Fitting a nanobody to an NTF2 family protein

How do you cover a greasy surface that is ringed with charges? That was the problem posed by this site on a nuclear transport factor 2 (NTF2) family protein from Sphingomonadaceae, where aromatic and aliphatic side chains lie beside aspartates, lysines and arginines. A binder has to bury the former without stranding the latter. All structures and outcomes here were computed, and none was measured.

The target: MSEDHILDRFFNSMQGCRTDIVRECLTEDAIVWHSFDRVAMTPDDVVKSWEAIAARYTETSVTDIRRQTTPTGFVQQHLFVVRAGDGPRKAWPVCVVVQIADGRIARLDEYIDLSGGFEPAEGDLVTPGL

The starting nanobody: DVQLQASGGGSVQAGGSLRLSCVASQNIFRLEANGWYRQVPGSQRERVALINIMYTIYAGSVEGRFTISRDNAKNSIYLQMNNLKPEDSAVYYCRAVRSDEYWGQGTQVTVSS

Computed backbone of the complex, before any changes:
Amino acid sequence: MSEDHILDRFFNSMQGCRTDIVRECLTEDAIVWHSFDRVAMTPDDVVKSWEAIAARYTETSVTDIRRQTTPTGFVQQHLFVVRAGDGPRKAWPVCVVVQIADGRIARLDEYIDLSGGFEPAEGDLVTPGL
Amino acid sequence: DVQLQASGGGSVQAGGSLRLSCVASQNIFRLEANGWYRQVPGSQRERVALINIMYTIYAGSVEGRFTISRDNAKNSIYLQMNNLKPEDSAVYYCRAVRSDEYWGQGTQVTVSS
Repeated sequence: MSEDHILDRFFNSMQGCRTDIVRECLTEDAIVWHSFDRVAMTPDDVVKSWEAIAARYTETSVTDIRRQTTPTGFVQQHLFVVRAGDGPRKAWPVCVVVQIADGRIARLDEYIDLSGGFEPAEGDLVTPGL
Repeated sequence: DVQLQASGGGSVQAGGSLRLSCVASQNIFRLEANGWYRQVPGSQRERVALINIMYTIYAGSVEGRFTISRDNAKNSIYLQMNNLKPEDSAVYYCRAVRSDEYWGQGTQVTVSS
């Protein structure tokens, strides 16, 4: 499947709000940044955001993963998918630029246009390798 | 041109409450990242609260006391501030981010002990 467990471990922790895993995946002084608000988030801020996501959505996933290794980490494109209860799914295309230190995420810059969310069709949720 | 008008500041004693309002001249708060920031003279601007379509987060110093909310029909965001402390005294600015970044003019909050 994936040679890079750290990003899968990190993003998969949103489902079920595994905040202990979030903290294990991030260095103590890590910064997570999003293009939509241009805010540098600490690990504590990330934990809070995932708690807020879990309070709002019953399903979260990252699909259609395309990942490339860089000299200092990874670049990953994916589809971020959410669902609240029995409602329709909503998805956003995402690109993250990630820096790794000591096997953990030291910096993650997420490029996402929040206004670009859409209701995905069945074929839009294709798992990589298909 | 988009304009943000902040209001609702004032003077209160410690333990009191205030509600800040920020009205946009256009429907800008919908689906975008919005927030409240505060600044004490001589210090950098501090993020107080952030709201977007995915989540809401607060500065640790205000969590449990402040609540950000949005009313898209009125093109407004709000900050309900309860159990105010003297260290909450600052000028409060609303912010909206879409393609550009927009700031309100600020509203003063003064909390006396």

Numbering runs sequentially along each chain, with no antibody scheme. Mutations are always in the nanobody, and each variant was built on, and compared with, the current lead.

E32L/A33L/N52Y changed CDR1 and CDR2 together. Glu32 had grazed the target's Ser115, Ala33 had rested on its Phe36 and Asp37, and Asn52 on its Leu114. The variant scored below the starting design and had no reliable pose. Crowding by the larger side chains at 33 and 52 is one possible cause.

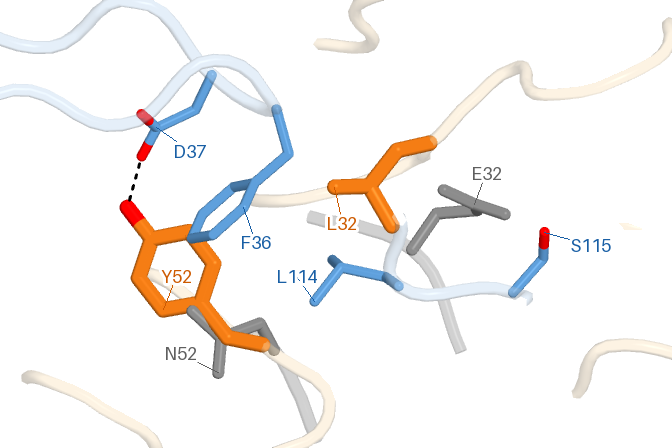
N52Y and E32L near target Phe36, Asp37, Leu114 and Ser115, with old side chains gray, new ones orange and target residues blue. These views use one predicted model apiece and draw its polar contacts as dashes; a bond that most other predictions lack is treated as absent in the text.

M54L altered a CDR2 methionine that lay against the target's Phe80, Trp92 and Leu114. The result was a large predicted gain, and this became the current lead. Leucine kept those partners and added target Tyr57. It probably suited the shape of this hydrophobic pocket, with less flexibility to lose than methionine.

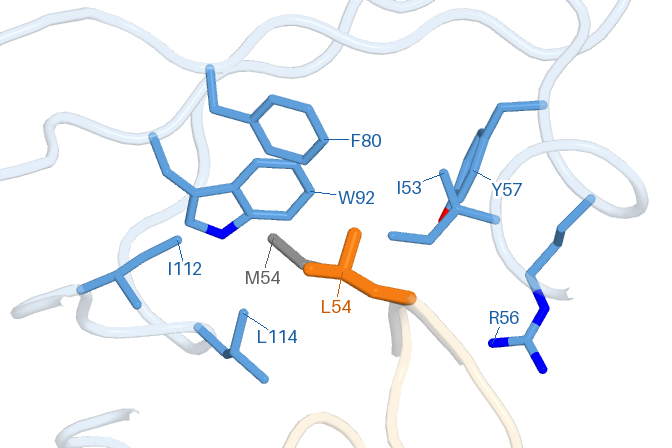
M54L among target Tyr57, Phe80, Trp92 and Leu114.

S99R replaced a CDR3 serine that only brushed target Arg38. The prediction hardly moved, and the mutation was left out. Arg99 made a backbone hydrogen bond with Arg38, perhaps offset by their like charges.

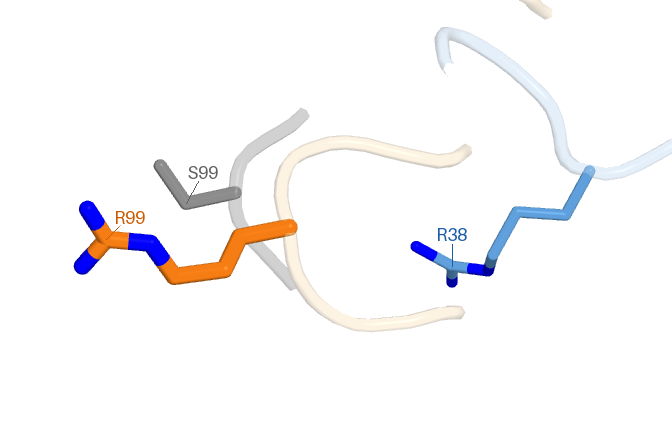
S99R beside target Arg38.

In CDR2, L50Y/I57E changed a leucine touching target Val39 and an isoleucine lying along target Lys48 and Ser49. It came out far behind in the prediction, with no dependable placement. Added bulk at 50 or lost hydrophobic contact at 57 could have been responsible.

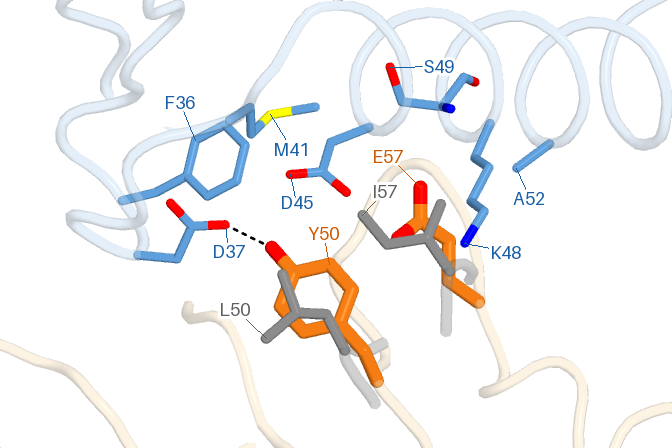
I57E and L50Y with target Met41, Asp45, Lys48 and Ser49.

A33S added a hydroxyl to the alanine resting on target Asp37. It scored level with the current lead, which stayed. Serine hydrogen bonded to Asp37 and touched Phe36, while the nanobody's Arg95 now sat near target Arg38, a repulsion that may have cancelled any benefit.

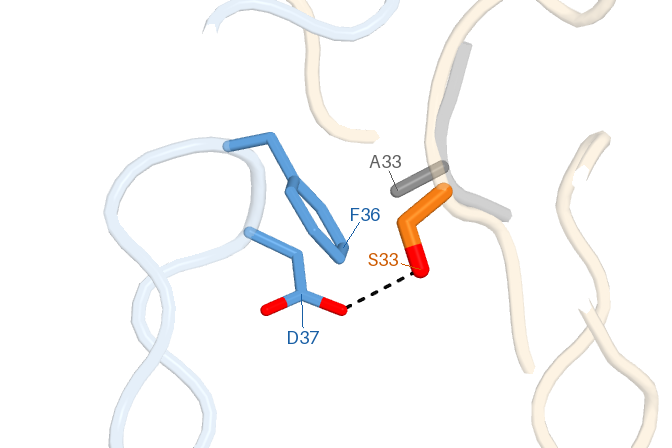
A33S next to target Phe36 and Asp37.

Y58S/V97L paired a CDR2 tyrosine, which had a backbone hydrogen bond with target Lys48, and a CDR3 valine that touched target Asp37. It was predicted to impair binding. Leu97 extended to Arg38, but Ser58 scarcely reached Lys48, and the nanobody's Ile53 lost its backbone bond with target Tyr57. CDR2 may have loosened.

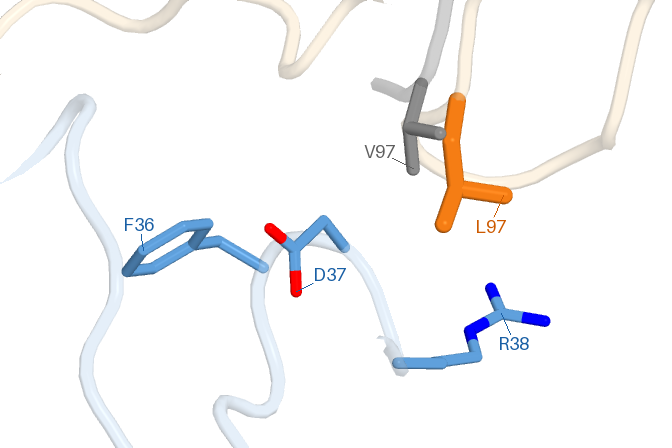
V97L near target Phe36, Asp37 and Arg38.

L31N/I57H put polar residues in place of CDR1's Leu31, which skimmed target Leu114 and Ser115, and Ile57, on target Lys48 and Ser49. A large predicted loss followed, and the pose became uncertain. This again hinted that 57 prefers an aliphatic side chain, though neither substitution there was tested alone.

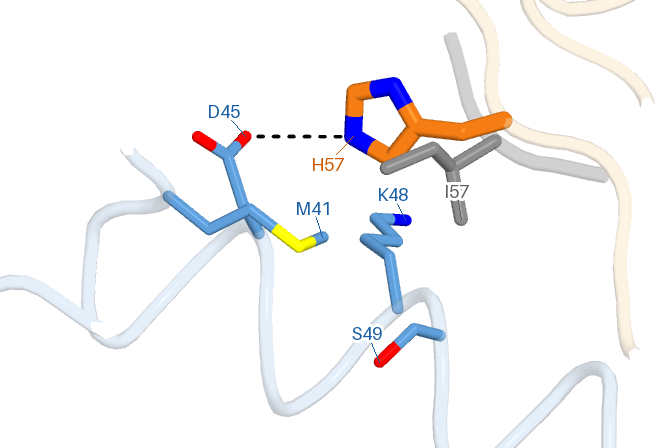
I57H facing target Met41, Asp45, Lys48 and Ser49.

In N52H/L54G, the outgoing asparagine had touched target Leu114 and made a backbone hydrogen bond with target Arg56, and the leucine had occupied the pocket. The variant scored far below the current lead, without a trustworthy pose. Glycine would leave the pocket empty, a likely cause, although histidine may have contributed.

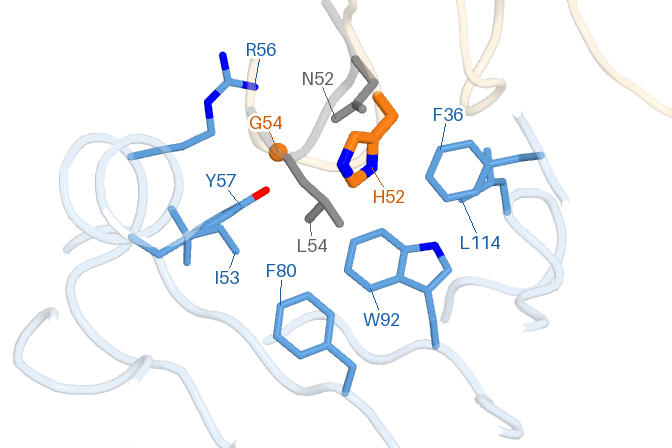
L54G and N52H with target Arg56, Tyr57, Phe80, Trp92 and Leu114.

L54I swapped in an isomer of the leucine that met target Tyr57, Phe80, Trp92 and Leu114. It came out behind in the prediction. Isoleucine kept Phe80 and Leu114 and picked up the target's Ile53, but lost Tyr57 and Trp92. With size unchanged, branching nearer the backbone seems to have worsened the fit.

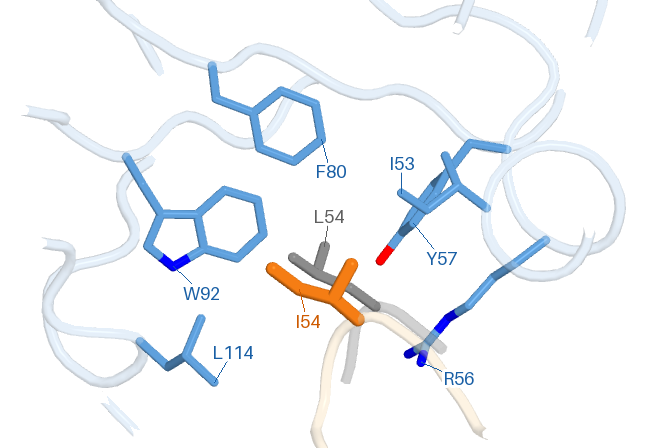
L54I among target Ile53, Tyr57, Phe80, Trp92 and Leu114.

V97I/S99R changed the CDR3 valine on target Asp37 and the serine at the edge of target Arg38. The predicted loss was large. Ile97 still touched Asp37 and Arg99 only grazed Arg38, so the contacts offered no explanation. Since S99R alone was neutral, suspicion fell on isoleucine or the combination.

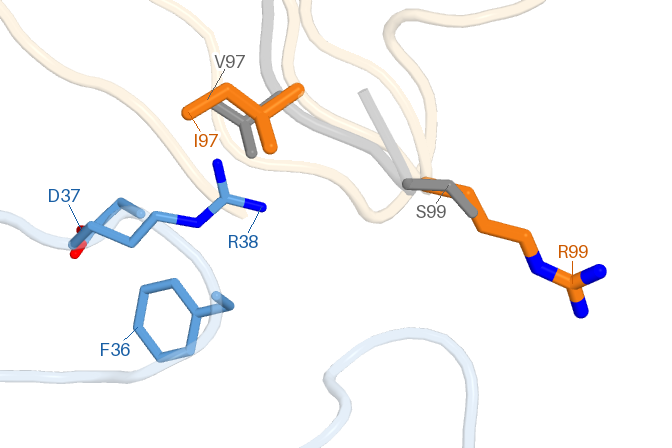
V97I and S99R near target Phe36, Asp37 and Arg38.

Y58W/R98L replaced Tyr58, with its backbone bond to target Lys48, and Arg98, a CDR3 residue in glancing contact with target Arg38. It scored below the current lead. Both contacts survived the substitutions, leaving the cause unclear.

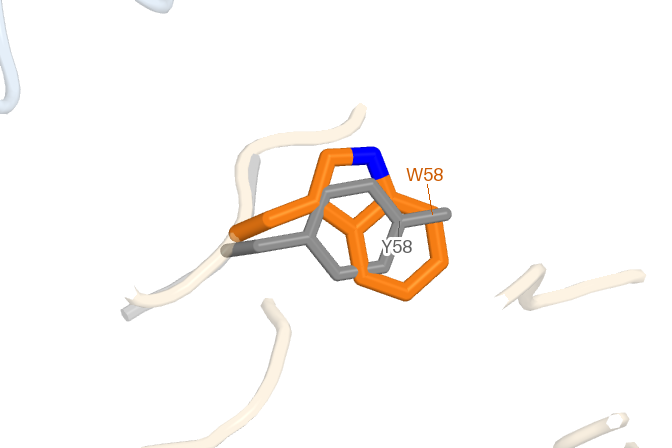
Y58W, with no target residue close enough to be drawn.

I53E put a charge on the CDR2 isoleucine that touched target Leu114 and made backbone hydrogen bonds with target Arg56 and Tyr57. Predicted binding was essentially unchanged, so isoleucine stayed. Glutamate kept the backbone bonds and exchanged Leu114 for Trp92 and a salt bridge with Lys90, apparently an even trade.

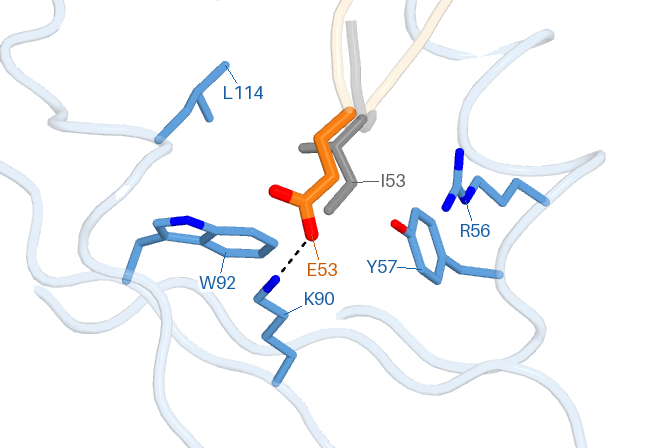
I53E with target Arg56, Tyr57, Lys90, Trp92 and Leu114.

L54Y/R95Y/S99H changed the pocket leucine, the CDR3 arginine bonded to target Asp37's backbone, and the serine near target Arg38. It fell far behind in the prediction, and the nanobody shifted. Tyr54 left Trp92 and Leu114 and hydrogen bonded to target Glu110, His99 bonded to target Ser115 through the backbone, and Tyr95 had no lasting partner. Framework Arg47 lost its salt bridge with target Asp45. The new contacts apparently could not replace the old anchors.

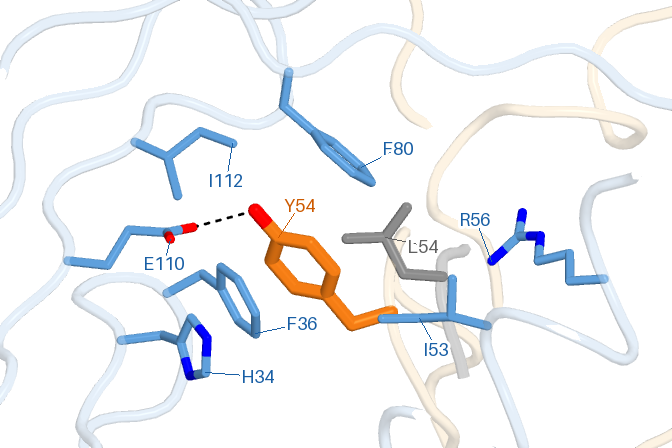
L54Y near target His34, Phe36, Ile53, Phe80 and Glu110.

Y55F/T56D/I57L rewrote a stretch of CDR2. Tyr55 had lain on target Phe36, Ser49 and Ile53, Thr56 had hydrogen bonded to target Arg56, and Ile57 had touched target Lys48 and Ser49. The variant was predicted to improve binding and became the current lead. Phe55 added target His34 and Met41, Asp56 formed a salt bridge with Arg56, and Leu57 lay on Met41, Asp45 and Lys48. Better packing and charge pairing may both have helped, but no mutation was isolated.

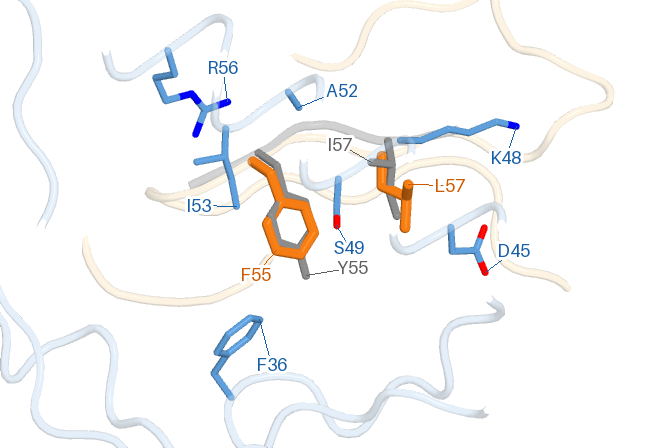
Y55F and I57L with target Phe36, Asp45, Lys48, Ser49 and Ile53.

I53E/L54F/F55Y involved the neighboring residues that covered target Trp92 and Leu114 (53 and 54), Phe80 (54) and Phe36 (55). It gave a predicted loss. Glu53 hydrogen bonded to target Tyr57 but made no Lys90 salt bridge, Phe54 spread onto target Ile53 and Ile112, and Tyr55 lost His34 and Phe36. The nanobody's Asn52 also left Leu114. Extra bulk may have displaced the loop.

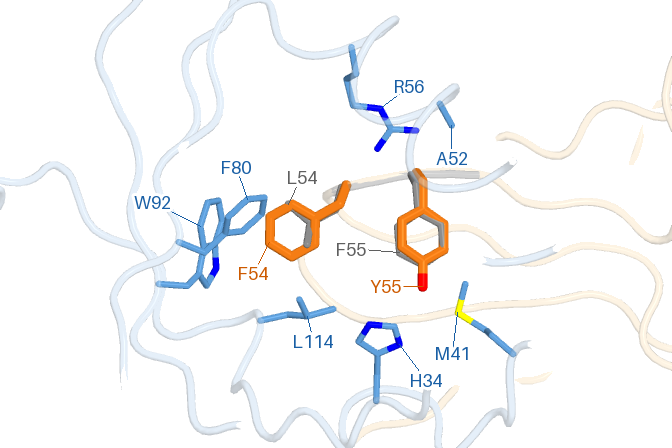
L54F and F55Y with target His34, Met41, Phe80, Trp92 and Leu114.

E32Q/A33S changed the CDR1 glutamate that grazed target Ser115 and the alanine on target Phe36 and Asp37. It scored above the current lead and replaced it. Gln32 touched Phe36 and hydrogen bonded to target Asp113 and the backbone of Leu114, Ser33 bonded to Asp37, and the nanobody's Leu31 gained a backbone bond with Ser115. An amide can donate hydrogen bonds where a carboxylate would be repelled. That, and the earlier neutral A33S result, points toward glutamine, although it was never tested alone.

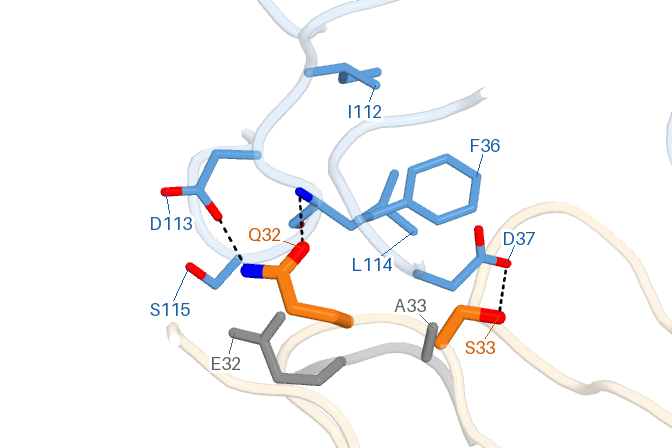
E32Q and A33S with target Phe36, Asp37, Asp113, Leu114 and Ser115.

That variant was the best overall. Carrying E32Q/A33S/M54L/Y55F/T56D/I57L, it came out far ahead of the start in the prediction, with a confidently modelled interface.

Its sequence: DVQLQASGGGSVQAGGSLRLSCVASQNIFRLQSNGWYRQVPGSQRERVALINILFDLYAGSVEGRFTISRDNAKNSIYLQMNNLKPEDSAVYYCRAVRSDEYWGQGTQVTVSS

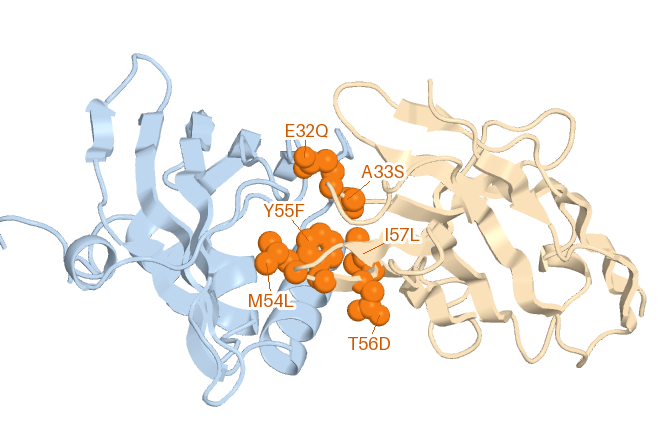
The final complex, with the target pale blue, the nanobody pale orange and side chains that differ from the start as orange spheres.

For this target, the predictions most clearly favor leucine at nanobody position 54, in the pocket of target Phe80, Trp92 and Leu114. Position 53 accepted isoleucine or glutamate while keeping its backbone bonds. With less certainty, since they arrived together, the predictions favor phenylalanine at 55 against target Phe36 and Ile53, leucine at 57 along target Asp45 and Lys48, and aspartate at 56, though its salt bridge was not evident in the final model. In CDR1 they favor neutral hydrogen bond donors facing the target's aspartates: glutamine at 32, with a small residue at 33. The final design also retained Arg47 and Glu63, paired with target Asp45 and Lys48, and Arg95 on the backbone of target Asp37.

The predictions discourage isoleucine at 54. From combined mutations only, they also warn against glycine or aromatics there, polar residues at 57, replacing Tyr58, and extra bulk at 33, 50, 52 or 97.